The target is a NUDIX domain-containing protein from Treponema.

Target sequence: MNVCCVKTEDLDKKIVKTTGSFLLSFENVFKNKKIYWIERSQAETDENYKQLIPYIMMTDGHGRFACYLRHGNEKRLHGLYSCGIGGHIDEVDKAGTIMETVKNGMYRELSEELKNFQKEKISLEYRGIINEVKTKVGLVHIGLVFFARCLEGYLPEPADELAGLEWKSIDEIKKLKKEFWSDLALGLI

Starting minibinder: RLERFYEAAQEPTAESLAEAGRLFDAASPEEQKKMRYQARDVIMHLPFEDYEENKAFFQEVERRFL

A model of the two together, with the target as the first chain:
């Protein structure tokens, strides 16, 4: 399986060398950049590439965002929350522009994580970039933060992986023990 | 078996690191590939404070399994 990447050297050095969130337009970051479709096992270790990872913060339109415990261990006592839905962009998502490719991947991911997902009842809003250079995993990823805004009256139901999803205010989220990307993404609210 | 590796790779003790190592070394190449993804998942989704508080452990997870 090949995943969507950009060359690390083609990104602004201040982004790639910095742990943080960046209020930069999608165009300023990706205009005239080439996309590379890299085999996933290579992409996970090859620091010459950064995998594009959409990080979708779903909002109910009333000041709350979707948060959930990572499901793999069912260890809620450890309190490891996430406030973003994300995944790789696969070749099936490929479209005429980078933004369309990213949106295709986001809609596919949302349709996998939400029951009876109705994409016409949400809007996707690009917010910015997150990056971290503290871990080896961070060196091969770049986060593309989006809001998924539920249109009035629509409240999607979580599928199995998001079981236990809760809608929390920003103040509640700030107090949660959560994955680092969720902390970084708060900088783009 | 994969679940046991996932658990051991996120519990920051010498005993858990040794258990993760034993499970990884005994696994088939196909299971090791899945374990590498599990180790990446652990690192990717940690609160940063936990990574820093137990840096030696998680850096060893990165070195040994990623």
């Amino acid at each position: 399986m090949n995943v969507c990447c950009v060359k690390t050297e083609d990104l602004d050095k201040k982004i790639v060398k910095t742990t943080g969130s960046f209020l930069l337009s999608f165009e300023n970051v990706f205009k005239n950049k080439k996309i590379y479709w890299i085999e996933r096992s290579q992409a996970e270790t090859d620091e010459n590439y950064k995998q594009l990872i959409p990080y979708i913060m779903m909002t109910d339109g009333h000041g709350r965002f979707a948060c959930y415990l990572r499901h793999g261990n069912e260890k809620r006592l450890h309190g490891l929350y996430s406030c973003g839905i994300g995944g790789h962009i696969d070749e099936v998502d490929k479209a005429g522009t980078i933004m369309e490719t990213v949106k295709n991947g986001m809609y596919r991911e949302l349709s996998e994580e939400l029951k009876n997902f109705q994409k016409e009842k949400i809007s996707l809003e690009y917010r910015g970039i997150i990056n971290e250079v503290k871990t080896k995993v961070g060196l091969v990823h770049i986060g593309l933060v989006f809001f998924a805004r539920c249109l009035e009256g629509y409240l999607p139901e979580p599928a199995d992986e998001l079981a236990g999803l809760e809608w929390k205010s920003i103040d509640e989220i700030k107090k949660l023990k959560k994955e680092f990307w969720s902390d970084l993404a708060l900088g783009l609210i | 078996r994969l679940e046991r590796f996932y658990e051991a790779a996120q519990e920051p003790t010498a005993e858990s690191l040794a258990e993760a190592g034993r499970l990884f070394d005994a696994a088939s190449p196909e299971e090791q590939k899945k374990m590498r993804y599990q180790a990446r998942d652990v690192i990717m989704h940690l609160p940063f404070e936990d990574y820093e508080e137990n840096k030696a452990f998680f850096q060893e997870v990165e070195r040994r399994f990623l």

Nothing here was measured; all structures and binding effects are computational predictions.

For the R40S/E62W variant, we'd expect much weaker binding than the starting design's. Binder R40, on helix 3, forms a salt bridge with target E44 and lies against V137, while binder E62, on helix 5, hydrogen-bonds to the backbone of target K136. The variant has no reliable pose. Serine cannot keep the salt bridge and tryptophan lacks glutamate's acceptor oxygens, so either change could be responsible.

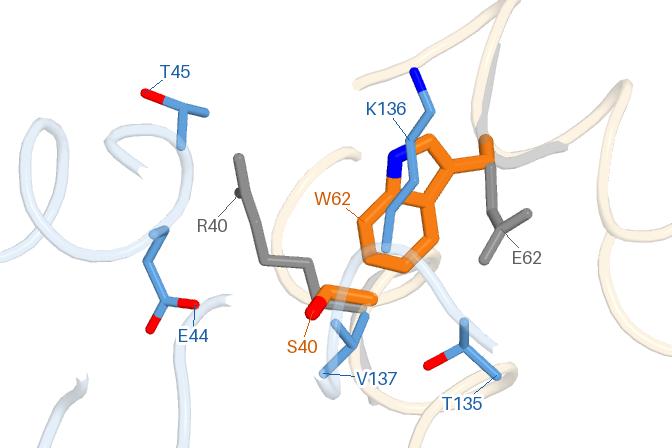
R40S/E62W laid onto the starting pose, with old side chains gray, new ones orange and target residues, including E44, K136 and V137, blue. Each close-up shows one of several predicted models, with close polar atoms joined by dashes; the text counts only contacts that most of the models share.

The predicted effect of I43Y/P47E on binding is strongly detrimental. Binder I43, on helix 3, rests on target T135 and V137, and P47, in the following loop, sits against target L80, K177 and K178. No convincing complex emerges with the changes. Tyrosine may be too bulky for the first spot, and glutamate gives up proline's restraint on the loop.

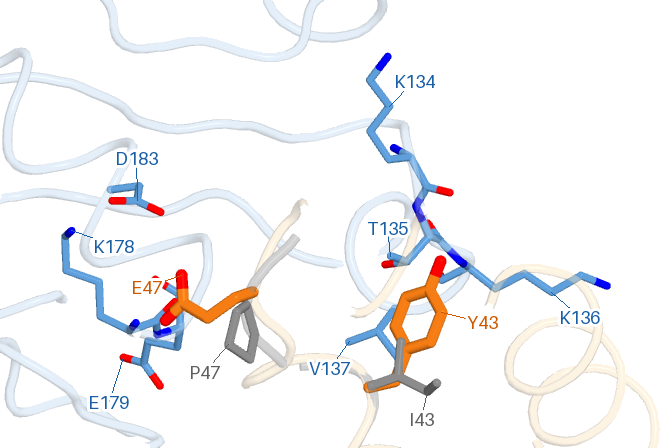
I43Y/P47E overlaid on the earlier pose, near target T135, V137, K178 and D183.

E7D/F48K sends predicted affinity sharply down. Binder E7, on helix 1, pairs with target K75, and F48, on helix 4, touches target K134 and F180. The variant cannot be placed reliably, but aspartate has less reach, and lysine would bring a positive charge next to K134. The starting design remains the running best.

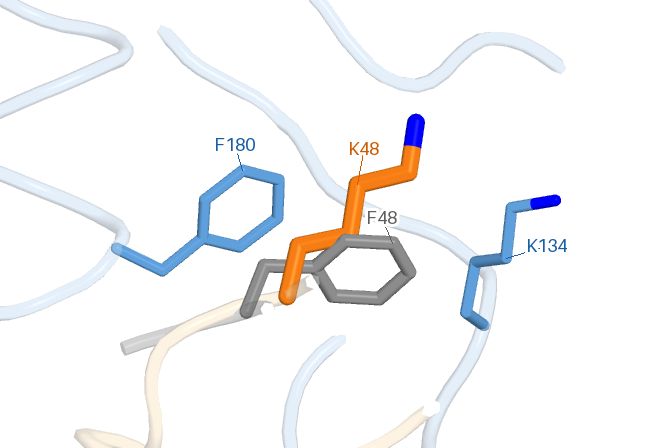
F48K beside target K134 and F180.

For L46I/F58Y, we'd expect binding on par with the running best's, so neither change is kept. Binder loop residue 46 hydrogen-bonds to target F180, backbone to backbone, with either side chain, which probably explains the tolerance. Binder position 58, on helix 5, has no lasting target contact before or after.

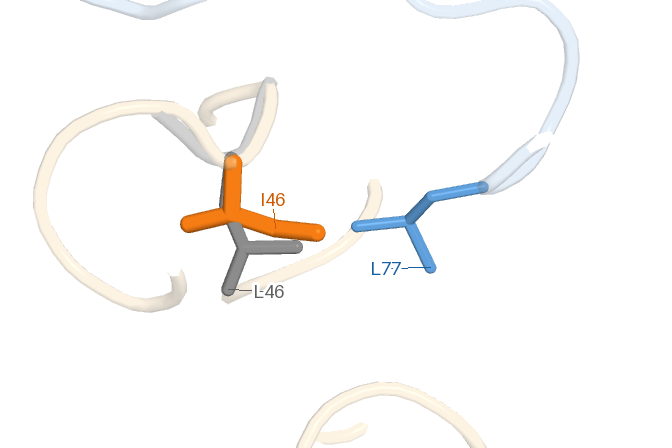
L46I near target L77.

The computed effect of F48M/L66I is strongly favorable, and this becomes the running best. Binder M48 meets the same target residues as the phenylalanine did, K134 and F180, while the binder's C-terminal residue 66 only grazes target V137 in either form. Flexible methionine might fit its patch better, but the contacts don't explain the gain or show which change supplies it.

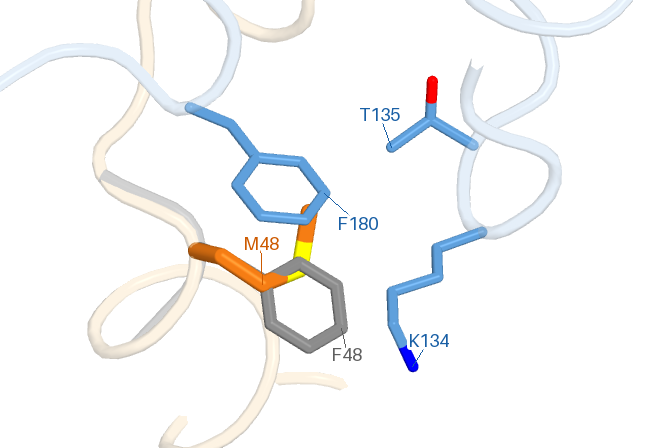
F48M with target K134, T135 and F180.

With Q10L/P47A, predicted affinity goes steeply down. Binder Q10, on helix 1, only brushes target H78, whereas P47 is seated against target L80, K177 and K178. The variant finds no dependable binding position. Alanine offers less surface and a looser backbone than proline, though losing the glutamine's polar group could matter too.

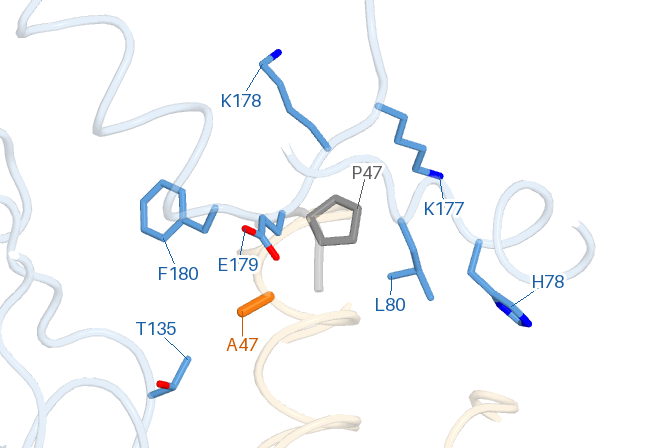
P47A superimposed on the earlier pose, by target L80, K177 and K178.

The D41S/P47D variant is expected to bind far more weakly than the running best. Binder position 41, on helix 3, makes no steady target contact either way. Binder D47 still touches target L80 and K177, but loses K178 and sits close to target D183. Repulsion between the two aspartates is a plausible contributor.

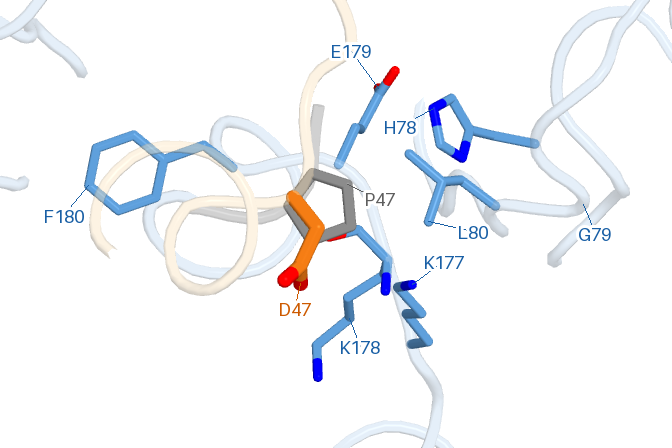
P47D among target L80, K177, K178 and F180.

R1M/E3Y has a favorable predicted effect, and both changes carry forward. Neither original residue, in the binder's N-terminal loop, holds a contact with the target, and nor does M1. Binder Y3, however, hydrogen-bonds to target E74 and lies against E74, R76 and L77. A ring with a hydroxyl should suit this mixed surface better than an acid facing E74, making Y3 the likelier contributor, although it isn't tested alone.

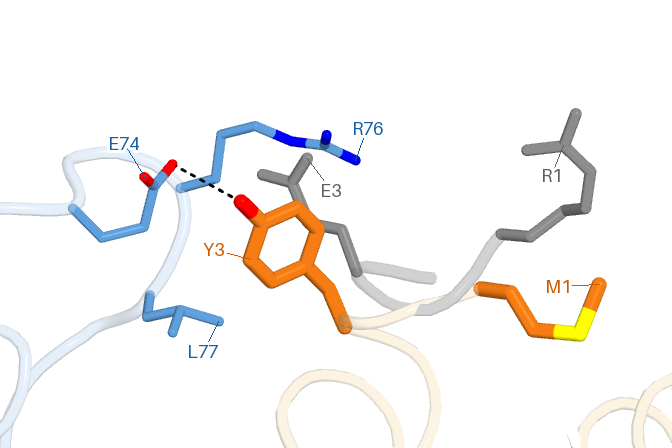
R1M/E3Y with target E74, R76 and L77.

Y3E/M48Q is flagged for a large drop in predicted affinity. Returning binder position 3 to glutamate erases its contacts with target E74, R76 and L77. Binder Q48 still reaches target K134 and F180, but its amide may suit them less than methionine does. Elsewhere, binder Y37 picks up target E44 and binder E49 loses target K177.

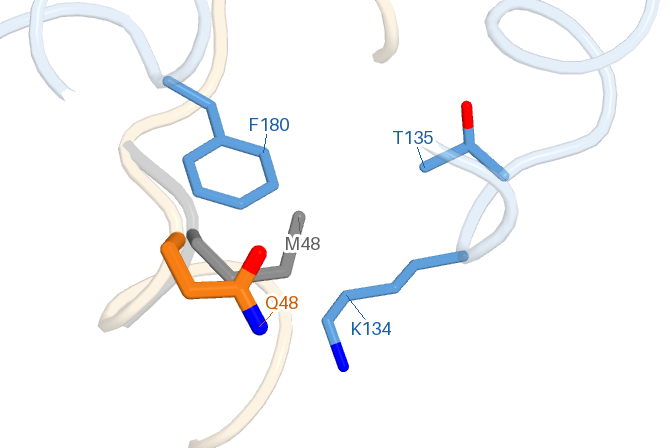
M48Q next to target K134, T135 and F180.

For I43S/D50S, we'd expect much weaker binding than the running best's. Binder I43 covers target T135 and V137, and D50, on helix 4, forms a salt bridge with target K177. There is no trustworthy pose to inspect, but serine supplies neither the hydrophobic bulk nor the charge, so both losses may count.

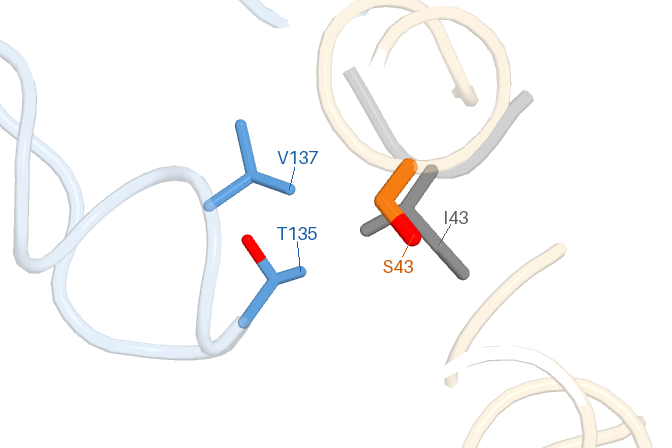
I43S facing target T135 and V137.

The modelled effect of E49D/E62K on binding is severely detrimental. Binder E49, on helix 4, touches target K177 but lies near the like-charged D183. Binder E62 contacts target T135 and K136, bonding to the latter's backbone. The variant's placement is uncertain. Aspartate retains the awkward charge with less reach, while lysine cannot accept a hydrogen bond and may repel K136.

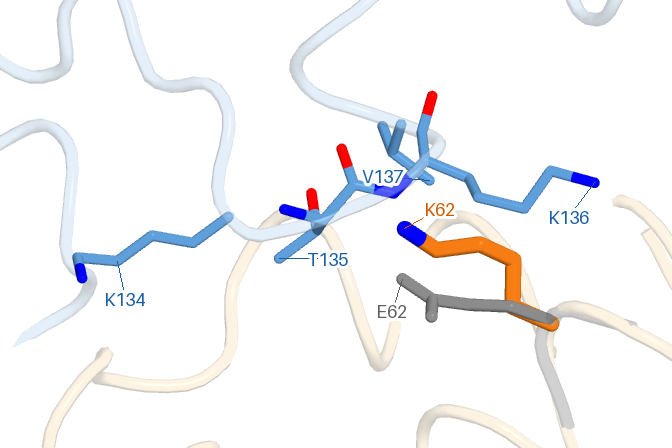
E62K laid onto the earlier pose, beside target T135 and K136.

R40Y/I43L takes predicted affinity down. Binder Y40 keeps the arginine's contacts with target E44 and V137 and adds packing and a hydrogen bond to H141. Binder L43 holds on to target V137 but loses T135. The new bond apparently cannot offset the loss of positive charge near E44, the altered branching at 43, or both.

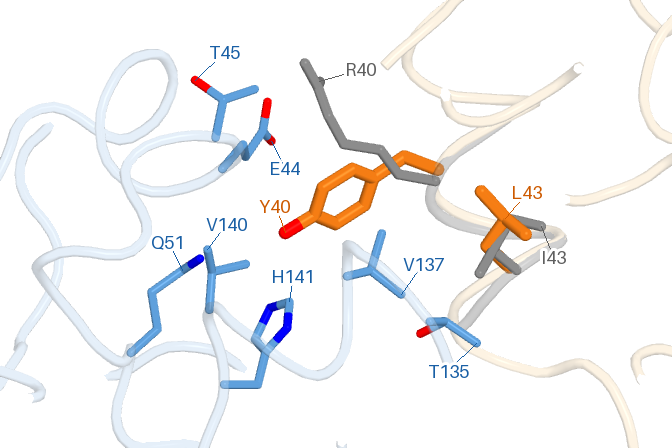
R40Y/I43L with target E44, T135, V137 and H141.

We'd expect R40L/D50E to bind far more weakly than the running best. Binder R40 lies against target E44 and V137, and D50 pairs with target K177; after the changes, no clear binding mode appears. Leucine could suit the valine but cannot complement E44, and glutamate's extra length might misalign the salt bridge despite preserving the charge.

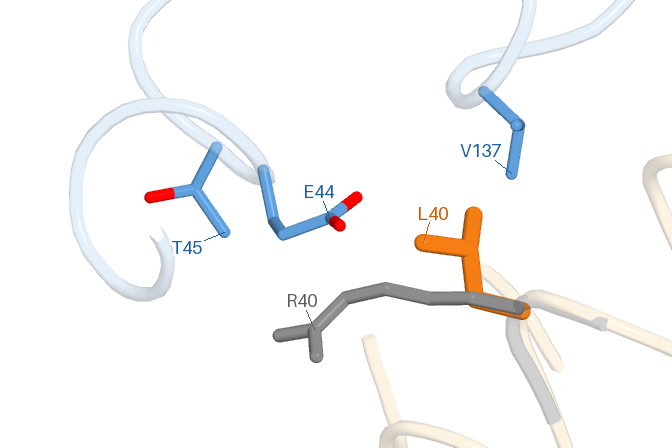
R40L overlaid on the earlier pose, near target E44, T45 and V137.

The predicted effect of M44T/P47Y is strongly unfavorable. Binder M44, on helix 3, reaches target V137 and W181, whereas the shorter threonine only skims V137. Binder Y47 retains target L80 and K177 but not K178, and binder E49 also loses its contact with K177. Reduced hydrophobic packing and a less constrained loop are both reasonable suspects.

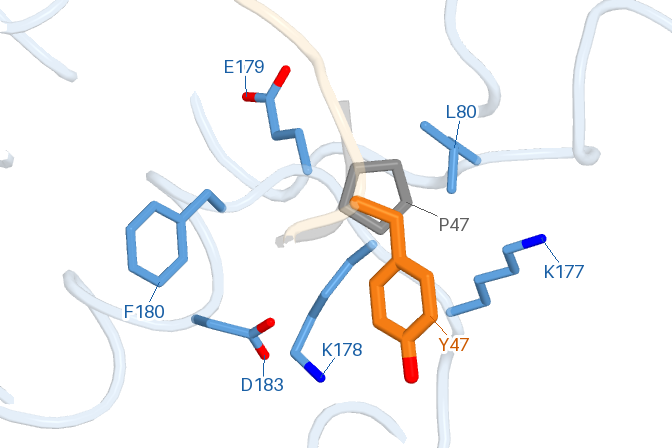
P47Y among target L80, K177, K178 and D183.

With A20L/Y37K, predicted affinity goes up, giving a new running best. Binder position 20, on helix 2, has no stable target contact in either form. Binder Y37, on helix 3, touches the target's own R40, a contact that K37 drops. Meanwhile binder Y3 gains target H71, and target L80 trades binder P47 for Y6. A small resettling of the binder might be the benefit, since contacts at the changed positions don't account for it.

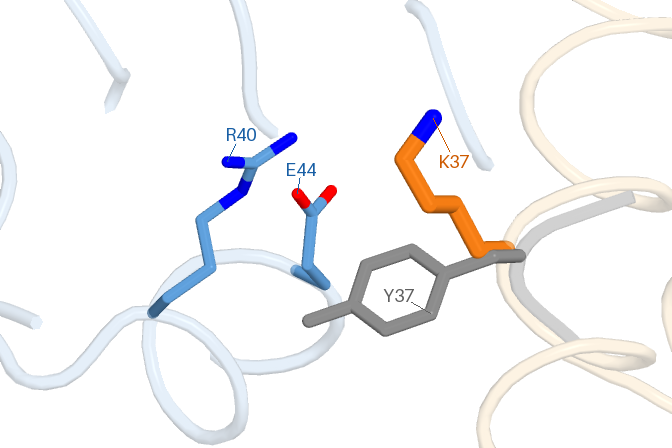
Y37K with target R40 and E44.

For Q10N/R40Y, we'd expect weaker binding than the running best's. Binder Q10 now lies against target L77 and H78 and hydrogen-bonds to the H78 backbone; the shorter N10 bonds to the target's R76 backbone instead and loses that packing. Binder Y40 exchanges the salt bridge with target E44 for a bond to its backbone, keeps V137 and adds H141.

Elsewhere, binder K37 approaches the like-charged target R40, binder Y3 loses target H71, and binder E62 gains target T135. Both variants carrying Y40 fall behind, which hints at a preference for arginine, though each includes another change.

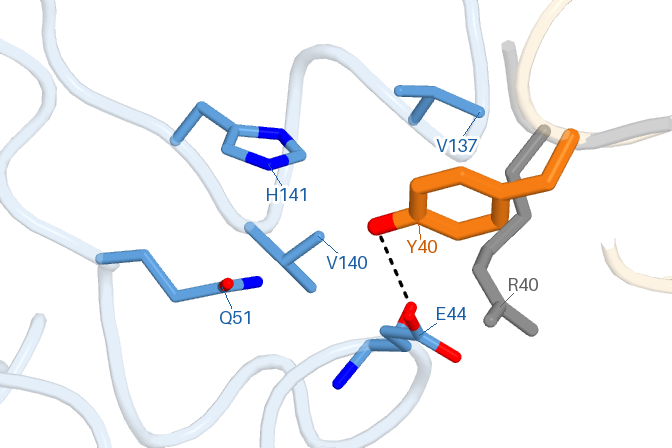
R40Y near target E44, V137 and H141.

The computed effect of E49Y/E62Y on binding is heavily detrimental. Binder E49 touches target K177, and E62 bonds to the backbone of target K136. The variant yields no credible pose. Any relief of repulsion from target D183 seems outweighed by replacing acids next to target lysines with bulky, neutral rings.

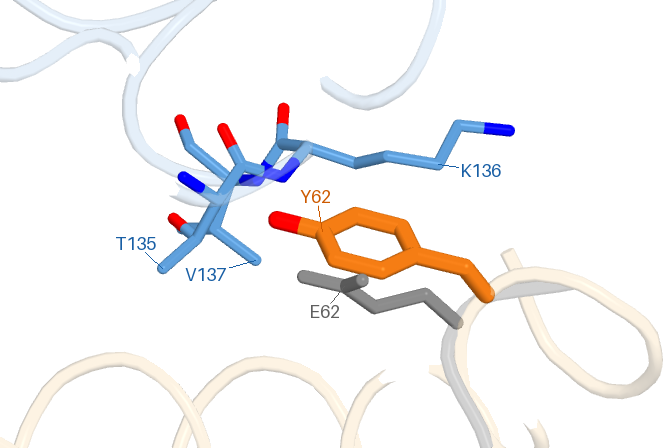
E62Y superimposed on the earlier pose, by target T135, K136 and V137.

I43Y/P47E, now made on the current running best, again sends predicted affinity far down. Binder I43 still sits on target T135 and V137, while P47 now touches only target K177 and K178. The pose is again unresolved, suggesting that the intervening gains cannot compensate for crowding at 43 or an acid in the loop.

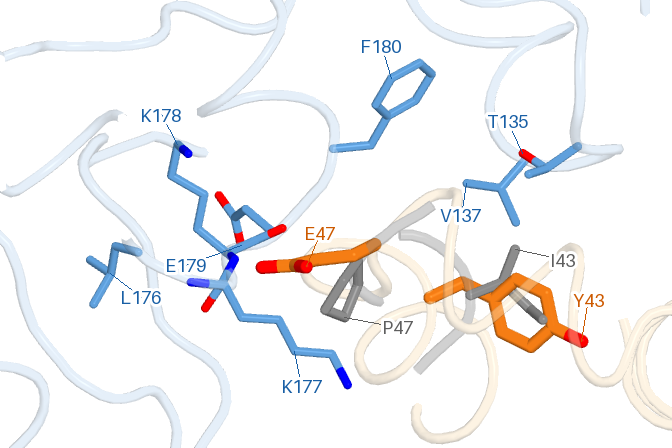
I43Y/P47E laid onto the running best's pose, with target T135, V137, K177 and K178.

The overall best design carries R1M/E3Y/A20L/Y37K/F48M/L66I. It is predicted to bind much more strongly than the starting design, and its interface is modelled with confidence.

Final sequence: MLYRFYEAAQEPTAESLAELGRLFDAASPEEQKKMRKQARDVIMHLPMEDYEENKAFFQEVERRFI

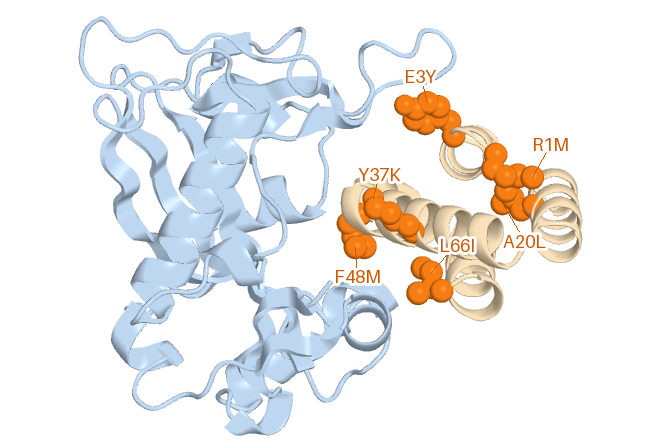
The whole final complex, with the target pale blue, the binder pale orange and side chains that differ from the start as orange spheres.

Against this target, the predictions favor a binder with a hydrophobic center: I43 on target T135 and V137, M44 on target V137, H141 and W181, and a flexible, nonpolar M48 on target K134 and F180. Alongside these, binder H45 hydrogen-bonds to target R70, Y51 touches target T135, and the backbone of binder residue 46 bonds to target F180 with either leucine or isoleucine. Proline looks preferable at binder position 47, since every variant replacing it fares far worse, albeit always with another change.

Around that center, they favor polar complements: binder R40 for target E44, D50 for target K177, E62 for the target's K136 backbone, and E7 for target R76 in the final model. The target loop from H71 to H78 is best served by tyrosines at binder positions 3 and 6 and a glutamine at 10.

The changes to avoid, judging from these paired substitutions, are small polar residues at binder positions 43 and 44, tyrosine at 43, lysine or glutamine at 48, an acid at 47 near target D183, and anything that removes the original charge at 40 or 62.